Scientist: How does a nanobody grip a small, acidic protein whose surface mixes exposed hydrophobic side chains with charged ones? The target is a D-alanyl carrier protein from Eubacteriales.

Target sequence: MEEQIIAMLGDICGADPGEIQPDTALFDEGILDSFGLVQLIVALEEAFGVALDPAELERAQMATPDAIAATVRAAQG

Starting nanobody: QVQLQESGGGLVQAGGSLRLSCAASGSSISDHIMGWYRQAPGKQRELLASISPEGSTFYADSVKDRFTISRDNAKNTVYLQINSLKPEDTAVYYCNSLEDDGYGPFTVYWGQGTQVTVSS

Structure prediction before any mutation:
Amino acid sequence: MEEQIIAMLGDICGADPGEIQPDTALFDEGILDSFGLVQLIVALEEAFGVALDPAELERAQMATPDAIAATVRAAQG
Amino acid sequence: QVQLQESGGGLVQAGGSLRLSCAASGSSISDHIMGWYRQAPGKQRELLASISPEGSTFYADSVKDRFTISRDNAKNTVYLQINSLKPEDTAVYYCNSLEDDGYGPFTVYWGQGTQVTVSS
């Protein structure tokens, strides 16, 4: 899951996946912004069959690939 | 608080074009991420296009050559030009606004939707 999320981030944000670690601070390092987040949510919903509501998400839930993976797993049930 | 109202939908023949508008009131959308979505009966809502405050755009692959998103911050309005329409494009079209203050949960506003019907 985490490797898929890192690949999505590379595609969406124009970042080198080799520069992204599971604990990389995506917002703080400027890799992910709100524009990229909208696209990432759609990609996650499609890839993992989940529903993610940006109005109910906290920044910490999307701040690292590990946090994103945990958020997706929680939405899967 | 932002209220969004879509307009410009209607019945159009295949191959035709429409220009959808999303007028915002209550607050400025100039620093918001704006998006256009659609939902056909029995299907999930899908993102079609998104535009950043700086004017960067994203398009879904299914529409990228036919749809164009733009914004006019002076009019507090976002547009979606939809060309070369197909019966498969028949859906309710929604705009949304994402506000990000950097601290809390993201704030998202949705419009009520405008119907686009494409006849063969």

Colleague: It has to cover the greasy parts without stranding charges away from water. All structures and outcomes here are computed, not measured. Numbering runs sequentially along each chain, without an antibody scheme.

Scientist: The first candidate is T57→S/D100→V/P105→N/F106→R. Binder D100 bonds to target S34 and R59, and F106 rests against target L37, P54 and R59. T57 and P105 only graze the target.

Colleague: Predicted binding is greatly reduced, with no reliable pose. Losing a salt bridge or putting arginine against hydrophobic residues could each be responsible.

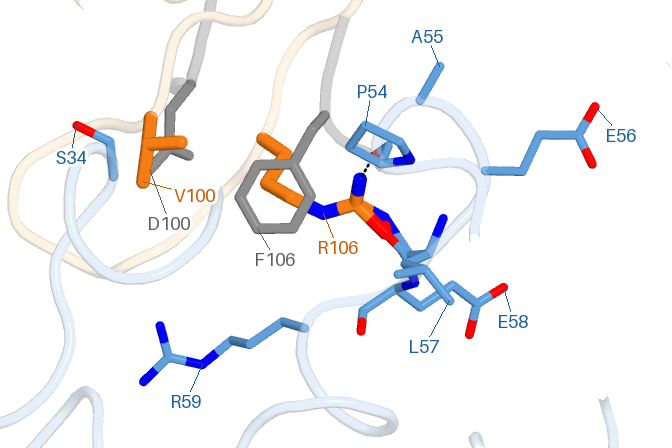
F106→R and D100→V near target S34, P54 and R59, with old side chains gray, new ones orange and target residues blue. In every panel, a dashed line is a polar contact in that particular model; a bond that most other predictions lack is treated as absent in the text.

Scientist: What about S52→W, where the CDR2 serine lies against target F35?

Colleague: That is predicted to be very harmful. No convincing pose emerges, perhaps because tryptophan lacks room.

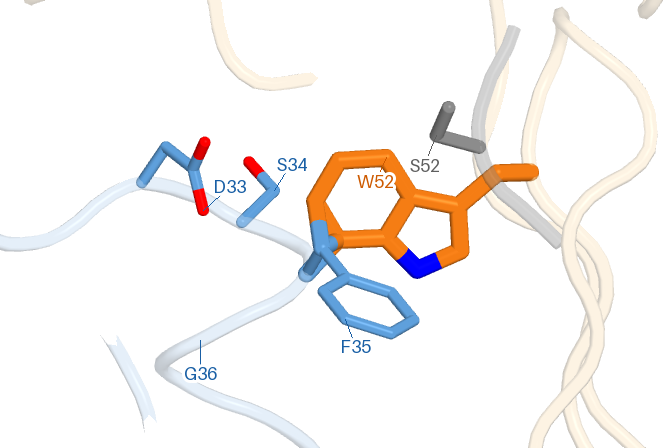
S52→W beside target S34 and F35.

Scientist: And F58→Y/G104→Y? Binder F58 contacts target F35 and Q39, while G104 brushes target R59.

Colleague: Predicted binding is reduced and the pose uncertain. Replacing glycine may constrain CDR3, but the edits aren't separated.

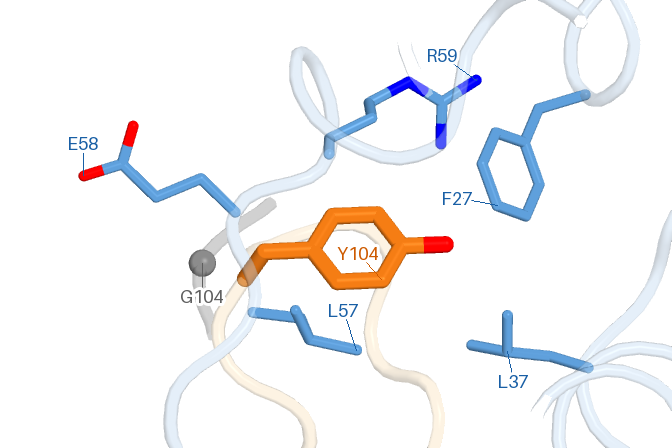
G104→Y near target L57, E58 and R59.

Scientist: Take P105→T alone. The proline skims target A55 and L57.

Colleague: It is predicted to be harmless. Threonine makes no lasting contact, and the backbone hydrogen bond to target R59 shifts from binder G102 to G104, apparently an even trade. The start remains the baseline.

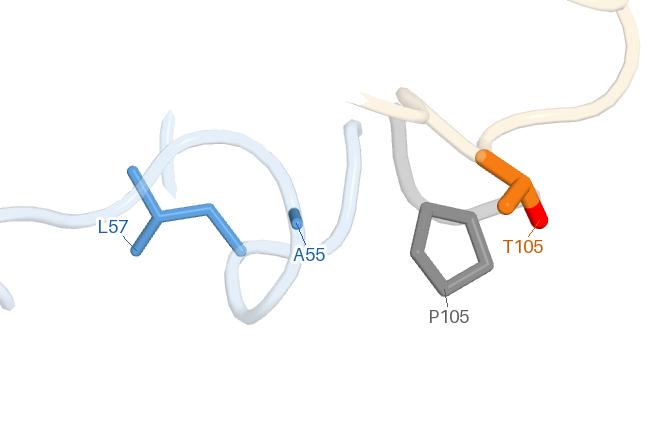
P105→T near target A55 and L57.

Scientist: Next is I33→L/S52→D. Both touch target F35, and the CDR1 isoleucine also meets target S34.

Colleague: Predicted binding is essentially unchanged, so neither is kept. Those contacts persist, leucine reaches target V38, and binder R45 pairs with target D53. Binder F106 exchanges target P54 for F27. Added contacts need not bring a gain.

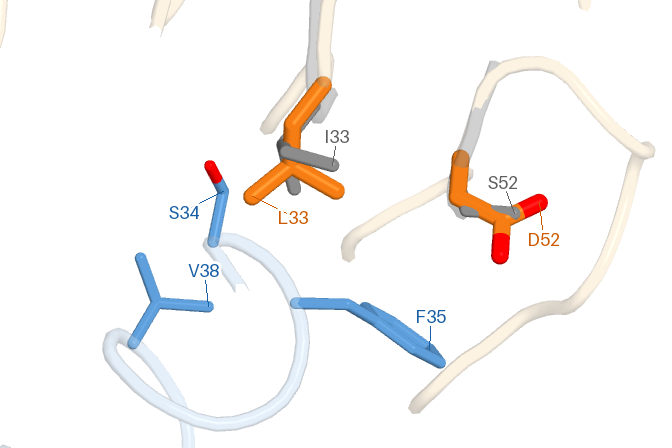
I33→L and S52→D by target S34, F35 and V38.

Scientist: How about S56→R/F58→Y/P105→T/T107→E? Binder S56 touches target F35, F58 covers target F35 and Q39, P105 makes glancing contact, and T107 has no steady partner.

Colleague: Predicted binding is greatly improved, and this becomes the baseline. R56 stays against target F35 and adds a salt bridge to target D33. Y58 keeps the phenylalanine's partners, T105 barely engages, and E107 stays free. Binder G104 takes over the backbone bond to target R59, while D100 loses target S34 and F106 loses target P54. The new charge pair may help, but no edit can take sole credit.

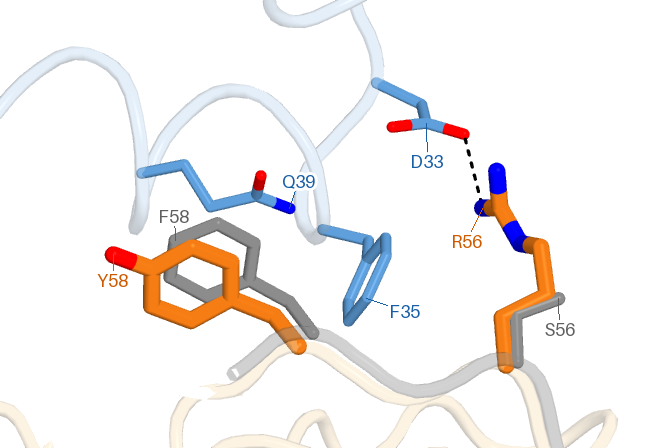
F58→Y and S56→R with target D33, F35 and Q39.

Scientist: From there, what does F106→I do? The ring now lies on target L37 and R59.

Colleague: It is predicted to be strongly harmful. Isoleucine only grazes target L37, P54 and A55, and binder L98 loses target P54. A smaller, branched side chain probably cannot fill the ring's space.

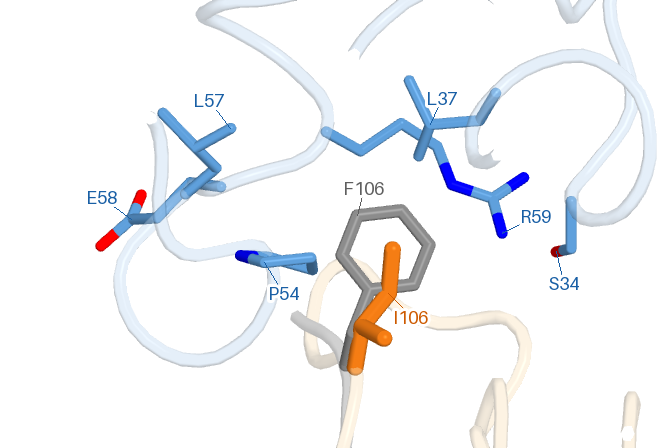
F106→I among target L37, P54 and R59.

Scientist: And L98→Y, where the CDR3 leucine leans on target P54?

Colleague: Predicted binding is reduced. Tyrosine adds target V38, but binder F106 moves off target R59 and onto S34. The extra bulk may disturb the loop's fit.

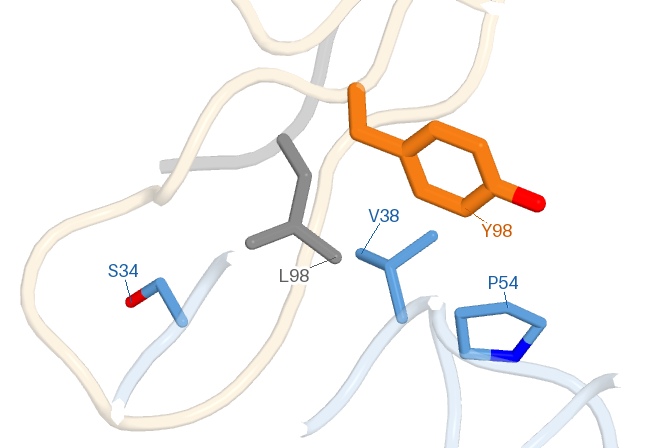
L98→Y near target V38 and P54.

Scientist: What of F106→W, again replacing the ring on target L37 and R59?

Colleague: That is predicted to be helpful, and it is carried forward. Tryptophan retains both, reaches target F27, L57 and E58, and hydrogen-bonds to target S34. Binder T105 also settles against target E58. The broader ring, with its NH donor, seems to suit this partly polar patch.

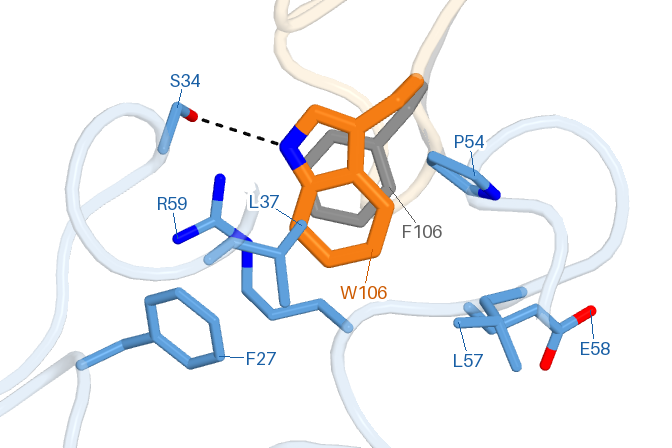
F106→W among target F27, S34, L37 and R59.

Scientist: Consider Y58→F/L98→E/D100→V/V108→F. Binder Y58 meets target F35 and Q39, L98 and V108 share target P54, V108 also touches target A55, and D100 pairs with target R59.

Colleague: Predicted binding is sharply reduced, without a trustworthy pose. Charge on a hydrophobic patch, crowding and a lost salt bridge are all possible causes.

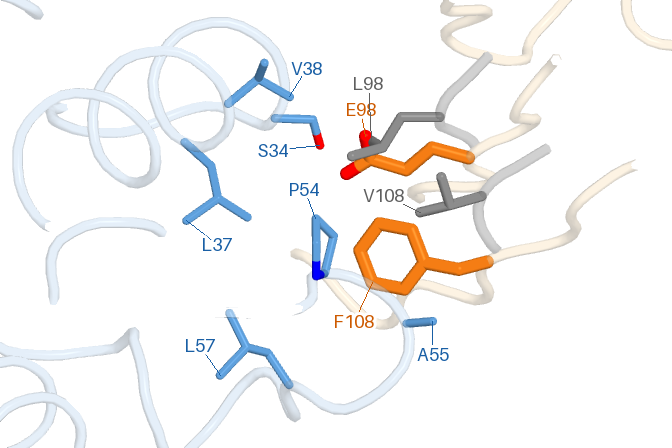
V108→F and L98→E near target V38, P54 and A55.

Scientist: And L98→F alone, at that contact with target P54?

Colleague: It is predicted to be harmful, although phenylalanine adds target S34, L37 and V38. The contacts don't explain it, but both rings tried here fare worse than leucine, suggesting a shape constraint.

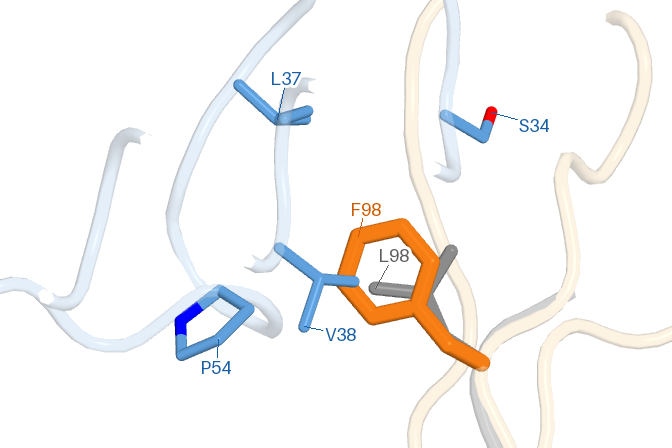
L98→F by target S34, L37, V38 and P54.

Scientist: What happens with S52→N, against target F35?

Colleague: Predicted binding is about unchanged, and serine stays. Asparagine keeps the contact, while binder R56 loses its bridge to target D33. That bridge may therefore be dispensable.

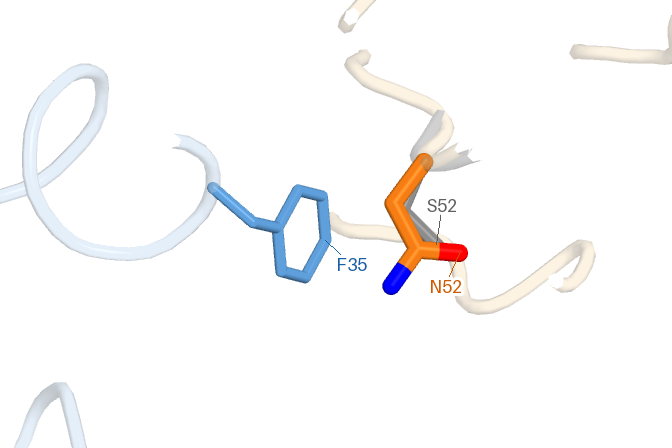
S52→N beside target F35.

Scientist: Now E54→R/Y58→F/G104→K/W106→F. Binder E54 has no steady contact, Y58 covers target F35 and Q39, G104 bonds to target R59, and W106 spans the patch around target L37.

Colleague: Together they are predicted to be very harmful. R54 stays free, F58 keeps its partners, and K104 preserves the backbone bond. F106 retains only target L37 and R59, a likely contributor to the loss.

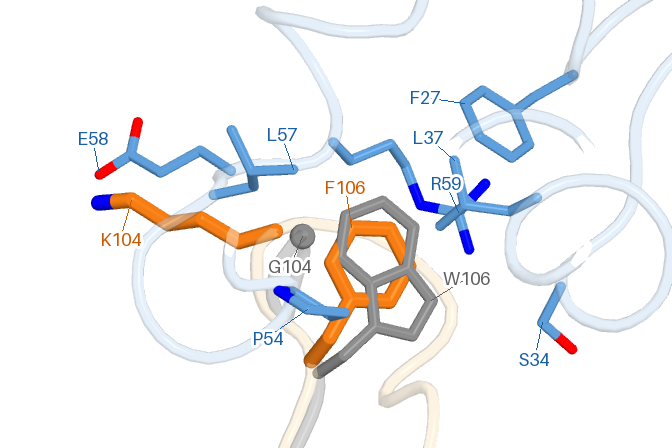
W106→F and G104→K near target F27, L37 and R59.

Scientist: And S52→T/Y58→K? Both old residues touch target F35, and the tyrosine also meets target Q39.

Colleague: Predicted binding is much reduced, and the pose is unresolved. Lysine may be a poor substitute for a ring against target F35, though threonine could also matter.

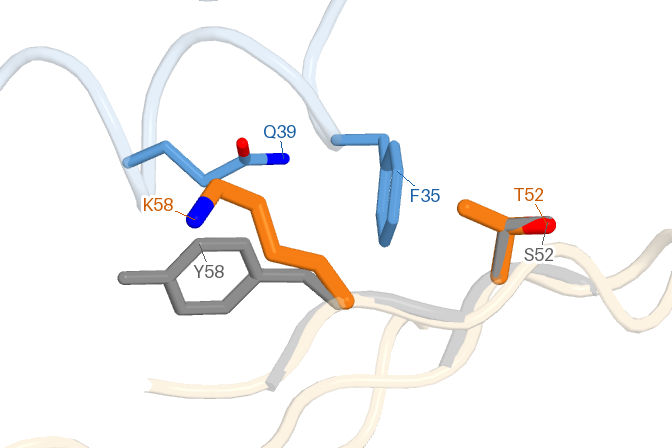
Y58→K and S52→T near target F35 and Q39, with the variant laid onto the earlier design's pose.

Scientist: What about I33→V/D101→T? Binder I33 sits on target S34 and F35, and D101 has no regular partner.

Colleague: Predicted binding is improved, giving a new baseline. Valine keeps both contacts and T101 stays free. Binder L98 gains target S34 and W106 gains target P54, while T105 leaves target E58. A smaller side chain might allow closer seating, or removing an acid might ease repulsion from this acidic target.

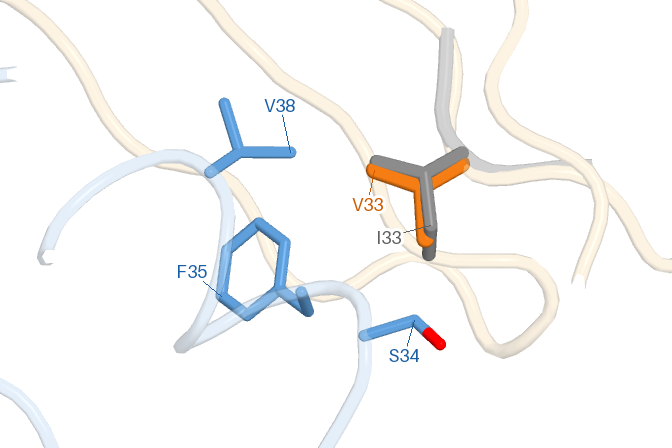
I33→V by target S34, F35 and V38.

Scientist: Then Y58→F/W106→F? The tyrosine contacts target F35 and Q39, and the tryptophan stretches across target F27, L37, P54 and L57 to R59, bonding to target S34.

Colleague: The pair is predicted to be severely harmful. F58 keeps its partners, but F106 holds only target L37 and R59. Binder L98 loses target S34, though D100 regains its bridge to target R59. Losing tryptophan probably matters, given its earlier solo gain, and the tyrosine hydroxyl may too.

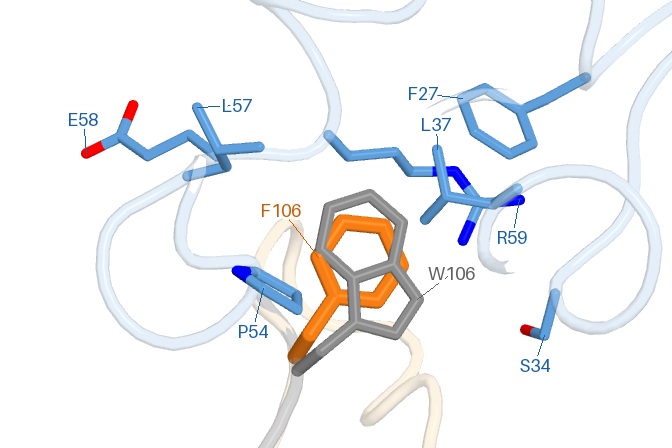
W106→F among target F27, S34, L37 and R59.

Scientist: Which design comes out best overall?

Colleague: The one carrying I33→V/S56→R/F58→Y/D101→T/P105→T/F106→W/T107→E. Its predicted binding is greatly improved over the start, with a confidently modelled interface.

Final nanobody: QVQLQESGGGLVQAGGSLRLSCAASGSSISDHVMGWYRQAPGKQRELLASISPEGRTYYADSVKDRFTISRDNAKNTVYLQINSLKPEDTAVYYCNSLEDTGYGTWEVYWGQGTQVTVSS

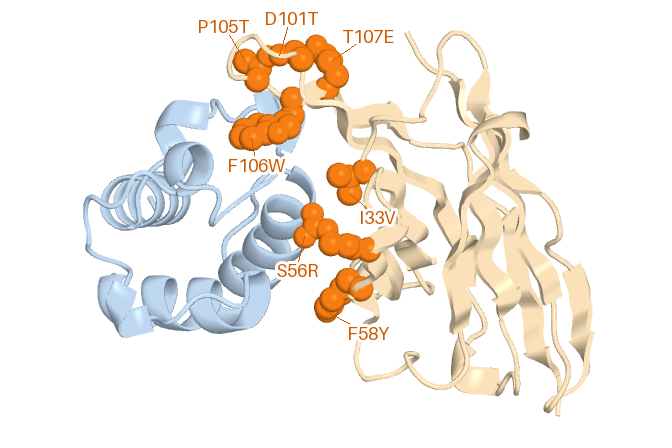
The final complex, with the target pale blue, the binder pale orange and side chains differing from the start as orange spheres.

Scientist: So what does this target want from a binder?

Colleague: The predictions most clearly favor a broad aromatic at binder 106, with tryptophan covering the patch around target L37 and hydrogen-bonding to target S34. Around target F35 they favor binder V33, a small residue at 52, Y58 and R56, which can pair with target D33, although 33, 56 and 58 never changed alone. Aliphatic binder L98 and V108 cover target P54, framework L47 meets target V42, and the backbone at binder 104 bonds to target R59. They disfavor shrinking 106, rings at 98 and tryptophan at 52 and, less certainly, charges replacing the packing residues at 58, 98 or 106.